# Fitting a minibinder to a greasy patch ringed with charge

The late promoter transcription accessory protein poses a familiar chemical problem. Its helices display isoleucine, valine, alanine and leucine side chains close beside acids and lysines. A binder has to cover the greasy parts while leaving the charged groups with either water or a suitable partner.

The target, possibly one domain of the full protein: MKELEDNFMTQSKFSTLVEHTVQESNGLINYIEAVATVCDEYDIEVEVVNKLISKPLKDKIKANAQQLNCIKRTSRGVLPL

The starting minibinder, 92 residues long: SPPEVRFPPGLDEELIRRDPEASREVGRLIYRHIVEGMGGESRSDAELRAYKRDVRREVERLIAKHPFLREQLLALLKQIAILAEVFLSPAQ

In silico complex, binder last:
Amino acid sequence: MKELEDNFMTQSKFSTLVEHTVQESNGLINYIEAVATVCDEYDIEVEVVNKLISKPLKDKIKANAQQLNCIKRTSRGVLPL
Amino acid sequence: SPPEVRFPPGLDEELIRRDPEASREVGRLIYRHIVEGMGGESRSDAELRAYKRDVRREVERLIAKHPFLREQLLALLKQIAILAEVFLSPAQ
């Protein structure tokens, strides 16, 4: 059943699922976490995920990662997220 | 505007207060492979496999040292692997 779902997964469908996951979390899940969640739910192997990531989604993932860097307060023990 | 930044799974506020050493180690993992990893150069397929293997070994060592964080560390490993495929893979 999951293999059939992978065969029908498109870039557009994947992006919609990721955006939906982020929106439902009310900001508790970032785009990096949302991608991982969708991959788990649809049994999508990590090695093929690059084919499913649109350019706009890739930009959002990069922005999330850079936000983590910008709000760091300490270097030694705790990420100040 | 972008979503509010929050702790990754497994780095909630209470865990940080209870085990600062574990929090520092997880924080270094996140910084090295999620924050800095986004700026890395593309890698060959062999280099990408070697990188992912090295990260898995690092995560497994941390799990052995901090068994209560197993689920959180496995979630981070998956996120790091996804980022590597998205940003370090040689082709789109």
């Amino acid at each position: 059943m999951k293999e059939l779902e992978d065969n029908f997964m498109t870039q557009s469908k994947f992006s919609t699922l990721v955006e939906h996951t982020v929106q439902e979390s009310n900001g508790l899940i970032n785009y990096i976490e949302a991608v991982a969640t969708v991959c788990d739910e649809y049994d999508i192997e990590v090695e093929v995920v690059n084919k499913l990531i649109s350019k706009p989604l890739k930009d959002k993932i990069k922005a999330n990662a850079q936000q983590l860097n910008c709000i760091k307060r300490t270097s030694r023990g705790v990420l100040p997220l | 505007s972008p979503p509010e930044v929050r702790f990754p799974p497994g780095l909630d506020e209470e865990l940080i207060r209870r085990d600062p050493e574990a929090s520092r180690e997880v924080g270094r993992l996140i910084y090295r492979h999620i924050v800095e990893g986004m700026g890395g150069e593309s890698r060959s397929d062999a280099e990408l496999r070697a990188y992912k293997r090295d990260v898995r070994r690092e995560v497994e060592r941390l799990i052995a040292k901090h068994p209560f964080l197993r689920e959180q560390l496995l979630a981070l490993l998956k996120q790091i692997a996804i980022l590597a495929e998205v940003f370090l893979s040689p082709a789109q």

Every structure and every effect on binding here is computed from a predicted interface, and none is measured.

At the start, the binder's helix 2 lies against target Lys62, Ala65, Leu68 and Asn69. Its helix 4 spans target residues from Ile32 to Lys62, including Val46 and the acidic Asp40 and Glu47. All mutations are in the binder, and each mutant is built from and compared with the incumbent, the best design so far.

## 1. P9A+M38V+G39Q

With P9A+M38V+G39Q, predicted affinity increases, and the mutant becomes the incumbent. In a binder loop, Pro9 rested against target Glu33, whereas Ala9 makes a backbone hydrogen bond to it, plausibly because alanine has the amide hydrogen that proline lacks. On helix 2, Val38 keeps methionine's contacts with target Lys62 and Ala65, and Gln39 grazes Lys62. Binder Phe7 also reaches target Ile71, and binder Ile82 reaches target Ile32. No one mutation can claim the gain.

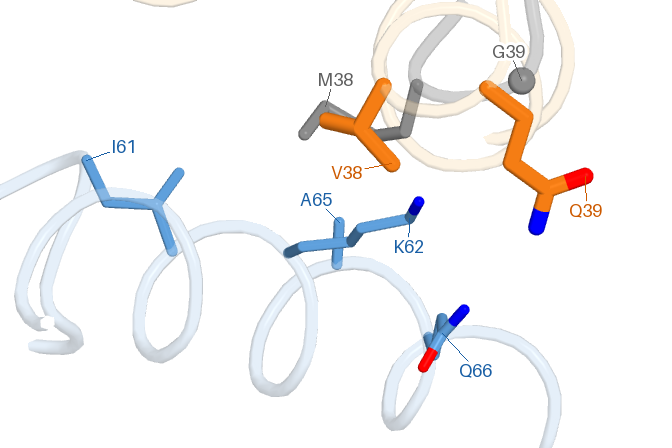
M38V and G39Q near target Ile61, Lys62, Ala65 and Gln66, with old side chains in gray, new ones in orange and target residues in blue. Dashes in these pictures mark polar contacts in a single prediction; the text follows the consensus of the predictions, so the two can differ.

## 2. S23A

S23A comes out ahead in the prediction and is carried forward. Ser23, on helix 2, had no lasting contact, and Ala23 only brushes target Val78 and Leu79. Elsewhere, binder Val86 gains a backbone hydrogen bond to target Lys58, while binder Val5 and Ile82 let go of target Ile71 and Ile32, respectively. Alanine favors helices more than serine does, so the benefit may come from a steadier helix.

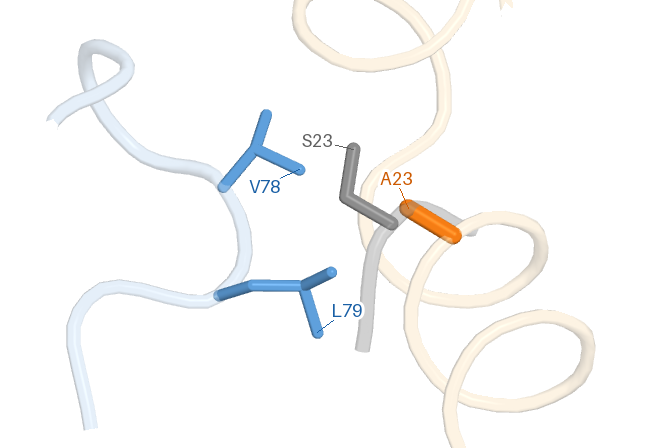
S23A with target Val78 and Leu79.

## 3. R24K+V38F

R24K+V38F is computed to be strongly unfavorable, so the incumbent stays. Position 24 remains at the fringe of the interface, and Phe38 meets target Lys62 and Ala65 just as valine did. However, binder Ile34, one turn away, loses target Ala65 and Leu68. A rigid ring may prop helix 2 off the surface where valine or flexible methionine fits, though R24K could contribute.

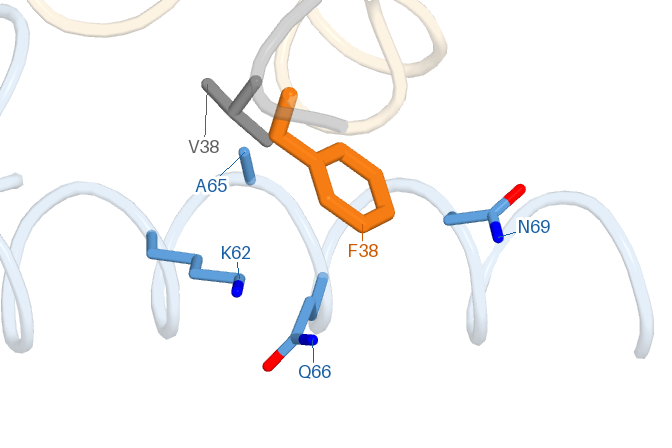
V38F beside target Lys62, Ala65, Gln66 and Asn69.

## 4. K78S+V86H

Predicted affinity decreases sharply with K78S+V86H, and the pair is dropped. Both positions lie on helix 4. Lys78 formed a salt bridge with target Asp40 and leaned on Val46, while Val86 nestled against target Ile53 and Lys58. The mutant has no reliable modelled pose, but serine is probably too short to replace lysine, and histidine may be too large and polar for valine's spot.

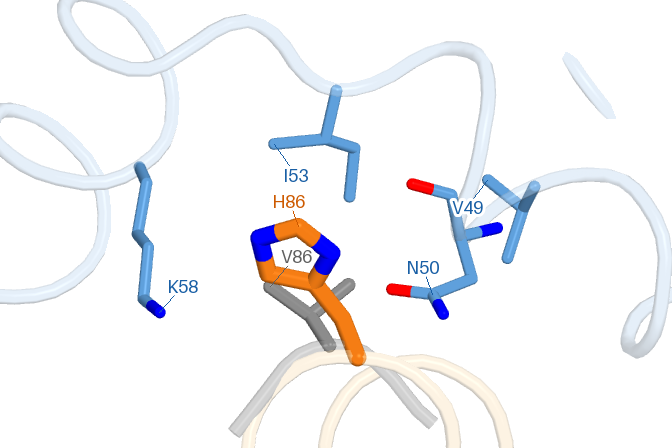
V86H among target Val49, Asn50, Ile53 and Lys58.

## 5. E13Q+I82M+L83Y

E13Q+I82M+L83Y leaves predicted affinity about level, and the incumbent holds. Gln13, on helix 1, only skims the target. On helix 4, Met82 keeps isoleucine's contacts with target Val35, Ala36 and Val46 and adds Ile32. Tyr83 extends beyond target Ile32 to Ile61 and Ala65. But the binder shifts, and its own Pro8 and Val35 lose target Leu68, with Val35 also leaving Asn69. Gains on one helix may be offset by losses on the other.

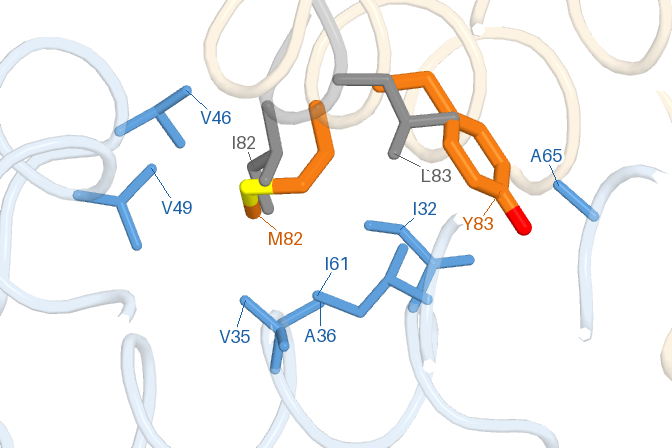
I82M and L83Y with target Ile32, Val35, Ala36, Val46, Ile61 and Ala65.

## 6. R6D+I30Y+E85H

The R6D+I30Y+E85H mutant comes out behind in the prediction and is set aside. Asp6 gives up arginine's faint loop contact with target Leu28. His85 keeps glutamate's contacts while removing a negative charge near target Glu47, which ought to help. On helix 2, though, Ile30 sat against target Leu68, and Tyr30 hardly reaches it. The pose moves, binder Pro8 and Ile34 also leave Leu68, and Ile34 loses target Ala65. That lost packing may outweigh any relief of repulsion.

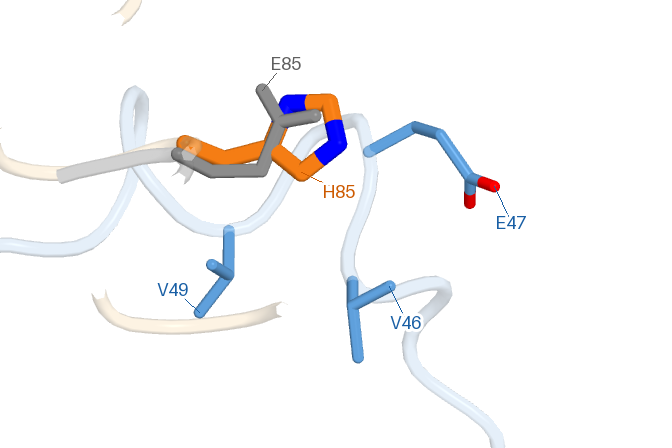
E85H next to target Val46, Glu47 and Val49.

## 7. V86Y

V86Y is computed to be highly unfavorable and is discarded. Valine fitted against target Ile53 and Lys58, but with tyrosine the binder cannot be placed with confidence. This lone mutation suggests that there is little room for an aromatic ring here, which would also fit the histidine in mutant 4.

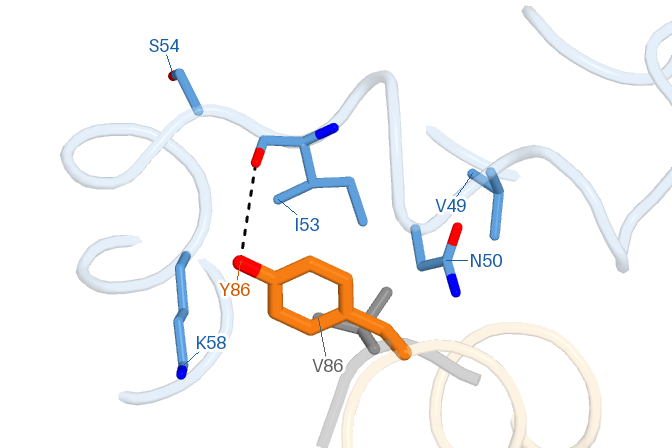
V86Y with target Val49, Asn50, Ile53, Ser54 and Lys58.

## 8. R6G+L83V

The prediction for R6G+L83V is essentially unchanged, so neither mutation is kept. Gly6 trades a glancing contact with target Leu28 for a hydrogen bond between its backbone and that of target Leu68. Val83 still touches target Ile32, while the pose shifts and binder Ile34 loses Leu68. Position 83 seems to accept hydrophobic side chains of quite different sizes.

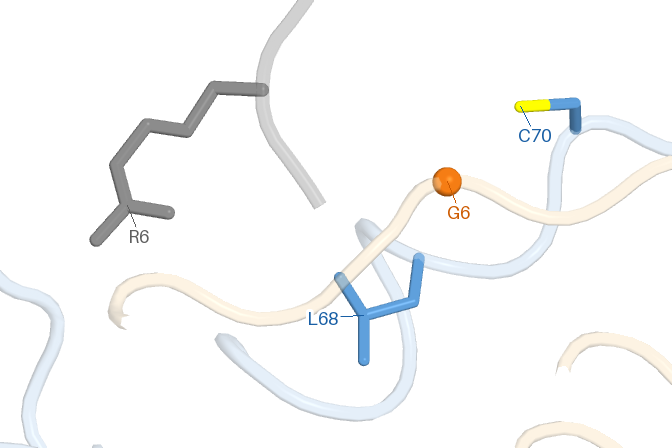
R6G near target Leu68 and Cys70, with the old binder laid onto the new pose.

## 9. R6K+P20V+F87K

R6K+P20V+F87K falls far behind in the prediction, leaving the incumbent in place. No dependable pose emerges. Arg6 was marginal and Pro20 had no stable contact, but Phe87, on helix 4, lay against target Lys58, Ile61 and Lys62. A ring can cover both isoleucine and the greasy stems of lysines, whereas Lys87 would bring positive charge beside them. That makes F87K the likeliest cause, although it is not isolated.

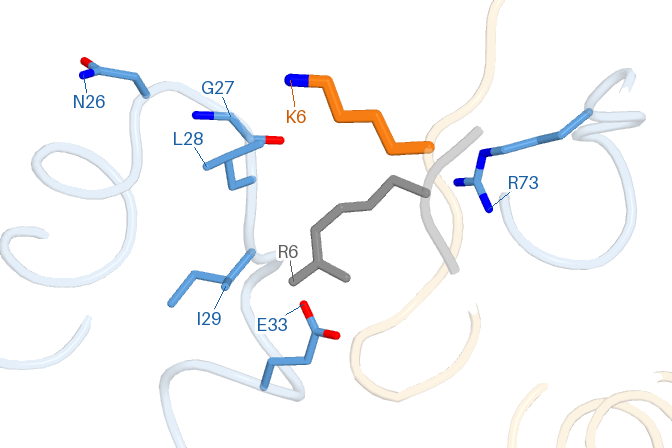
R6K near target Leu28, Ile29, Glu33 and Arg73, with the mutant laid onto the earlier design's pose.

## 10. F7W+Q39M+I82G

For F7W+Q39M+I82G, predicted affinity decreases steeply, and nothing is carried forward. The model finds no convincing way to seat this mutant. Phe7 and Gln39 only grazed the target, but Ile82 covered target Val35, Ala36 and Val46. Glycine would leave that hydrophobic patch bare and could also loosen helix 4.

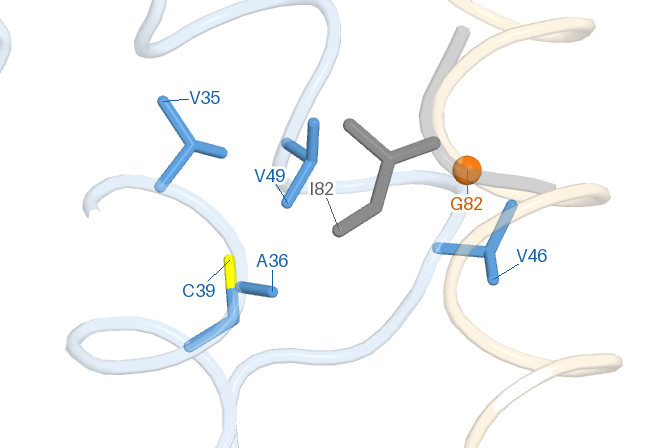
I82G facing target Val35, Ala36, Cys39, Val46 and Val49.

## 11. V86P

V86P comes out far behind in the prediction and is not kept. Pro86 still touches target Ile53, adds Asn50 and retains the backbone hydrogen bond to Lys58, though it no longer packs against that lysine. The whole binder moves: its Ile34 leaves target Ala65 and Leu68, and its Lys52 loses a salt bridge to target Glu47. Proline probably distorts helix 4, so even a small side chain can be a poor substitute for valine.

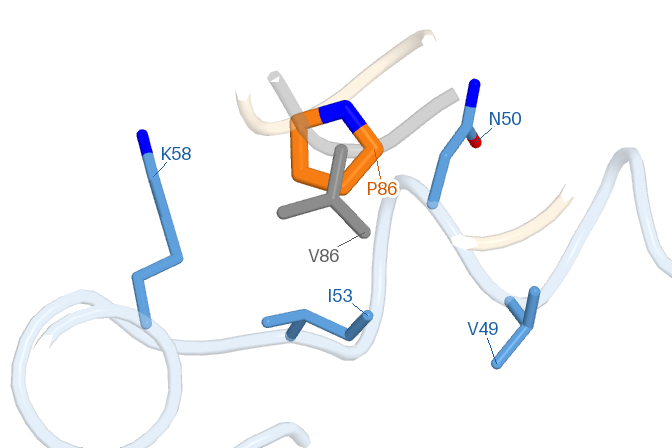
V86P beside target Val49, Asn50, Ile53 and Lys58.

## 12. V35I

Predicted affinity decreases with V35I, and the incumbent stands. Binder Ile35, on helix 2, meets target Leu68 and Asn69 as valine did. Its neighbor Ile34 loses target Ala65 and Leu68, and new contacts from binder Val5 and Ile82 apparently do not compensate. One extra carbon may be enough to disturb the seating of this helix.

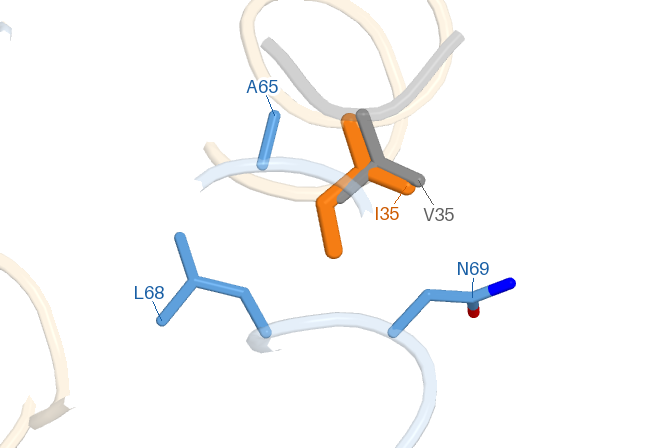
V35I against target Ala65, Leu68 and Asn69.

## 13. A23E+K78I+Q79V

The combination A23E+K78I+Q79V is computed to be very unfavorable and is dropped. Glu23 loses alanine's light touch on the target, while Val79 keeps glutamine's contact with target Ile32. Ile78 holds neither target Asp40 nor Val46. As the pose shifts, binder Ile82 leaves target Val35, and binder Val86 loses its hydrogen bond to target Lys58. Together with mutant 4, this suggests that lysine's reach and charge matter, though neither tests position 78 alone.

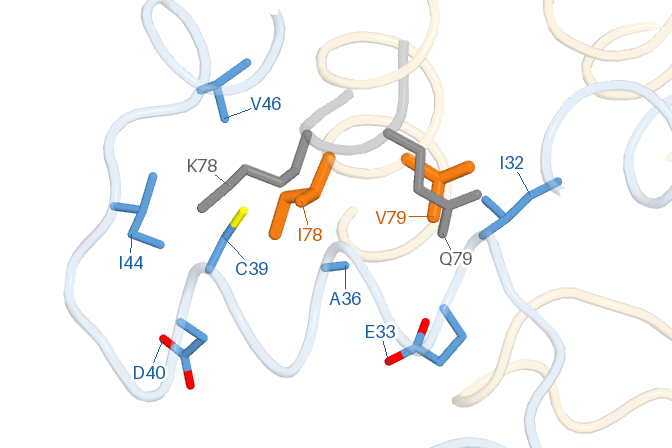
Q79V and K78I with target Ile32, Glu33, Ala36, Asp40 and Val46.

## 14. V5F+A81I

V5F+A81I brings a large decrease in predicted affinity, so the incumbent remains. Both mutations add contact: Phe5 reaches from its loop to target Leu68 and Ile71, and Ile81 presses on target Val46, which alanine only brushed. Yet the binder shifts, losing the salt bridge from its Lys52 to target Glu47 and the hydrogen bond from its Val86 to target Lys58. The added bulk may displace interactions worth more than it supplies.

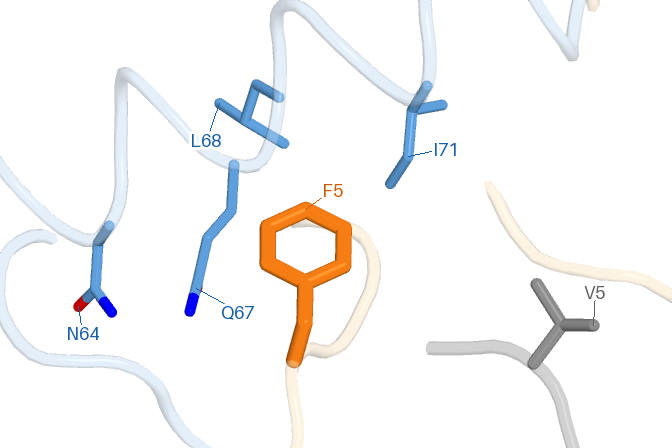
V5F near target Asn64, Gln67, Leu68 and Ile71, with the old binder laid onto the new pose.

## 15. R24K+I82E+L83A

With R24K+I82E+L83A, the design lands far behind in the prediction and is discarded. Its pose is too uncertain to read. Glu82 would put a carboxylate on the nonpolar patch that isoleucine covered, and Ala83 would offer target Ile32 much less surface than leucine did. Either could be costly, and R24K, also present in mutant 3, cannot be cleared.

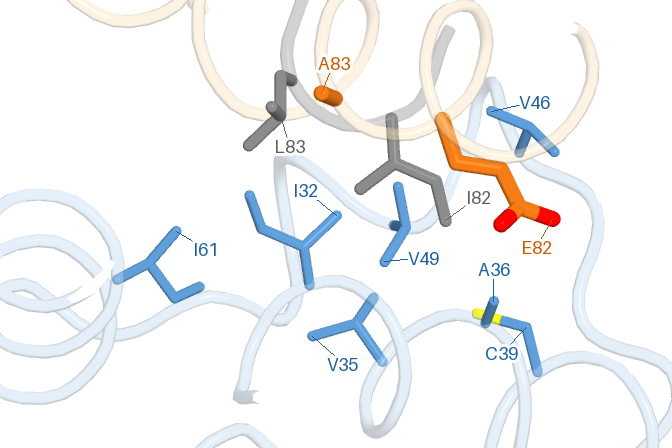
I82E and L83A with target Ile32, Val35, Ala36, Val46 and Ile61.

## 16. L83I+E85Q

Predicted affinity increases with L83I+E85Q, which becomes the incumbent. Ile83 keeps leucine's contact with target Ile32. Glu85 sat close to the like-charged target Glu47, whereas neutral Gln85 hydrogen bonds to that residue's backbone and lies against target Val46, Glu47, Val49 and Asn50. The pose shifts, costing the contacts of binder Ile34 with target Leu68 and binder Ile82 with target Val46, plus Val86's hydrogen bond. Replacing repulsion with a hydrogen bond is a plausible source of the gain, but L83I may share the credit, and removing the charge was not enough in mutant 6.

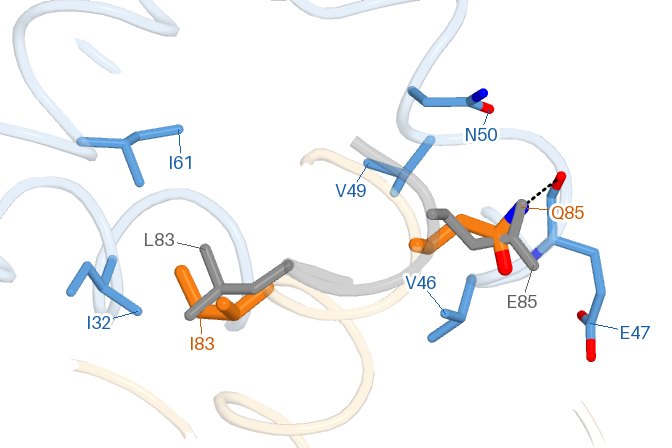
E85Q and L83I with target Ile32, Val46, Glu47, Val49, Asn50 and Ile61.

## 17. I16T+I82S+Q92Y

I16T+I82S+Q92Y is computed to be strongly unfavorable and is not adopted. Position 16 stays out of contact, and Tyr92 loses a faint touch on target Lys58. Ser82 only skims target Val35 and Ala36, which isoleucine covered, and in the shifted pose binder Lys78 leaves target Val46. As with glycine and glutamate, the likely problem is lost hydrophobic bulk at position 82.

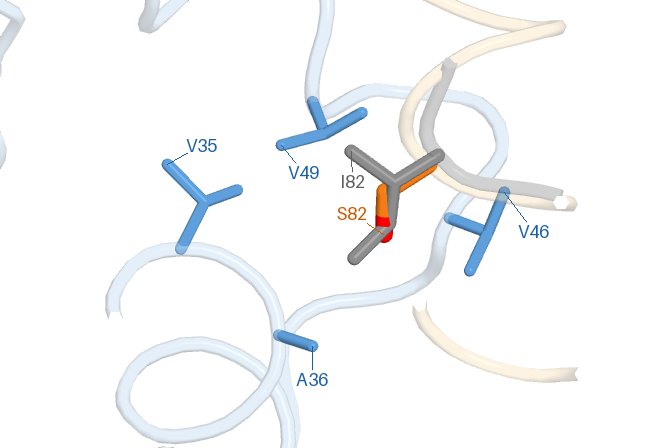
I82S opposite target Val35, Ala36, Val46 and Val49.

## What this target wants from a binder

The best design is mutant 16, carrying P9A+S23A+M38V+G39Q+L83I+E85Q. It comes out far ahead of the start in the prediction, with a confidently modelled interface.

Its sequence: SPPEVRFPAGLDEELIRRDPEAAREVGRLIYRHIVEGVQGESRSDAELRAYKRDVRREVERLIAKHPFLREQLLALLKQIAIIAQVFLSPAQ

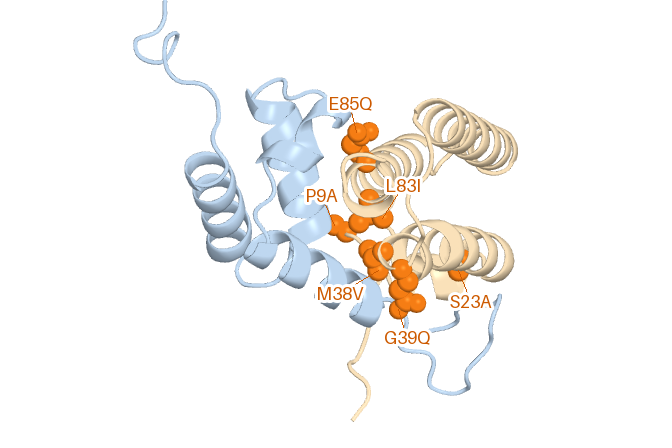
The final complex, with the target in pale blue, the binder in pale orange and side chains that differ from the start as orange spheres.

On binder helix 4, the predictions favor a substantial hydrophobic side chain at position 82, over target Val35 and Ala36. Isoleucine serves, and methionine appears tolerated. Position 83, against target Ile32, is more permissive, with isoleucine in the best design. The predictions also favor valine at 86, by target Ile53, and keeping phenylalanine at 87, across target Lys58, Ile61 and Lys62. At the acidic rim, they favor lysine at 78 for target Asp40 and neutral glutamine at 85 beside target Glu47.

On binder helix 2, they favor modest aliphatic side chains: Ile30, Ile34, Val35 and Val38 along the target's Lys62 to Asn69 stretch, with alanine at the peripheral position 23.

The clearest things to avoid are tyrosine or proline at binder position 86 and isoleucine at 35, each computed to be unfavorable alone. Combined mutants also argue against tiny or polar residues at 82, lysine at 87, rings at 30 or 38, and losing Lys78. Above all, the predictions favor keeping both helices seated, since extra contact in one place often comes with a loss elsewhere.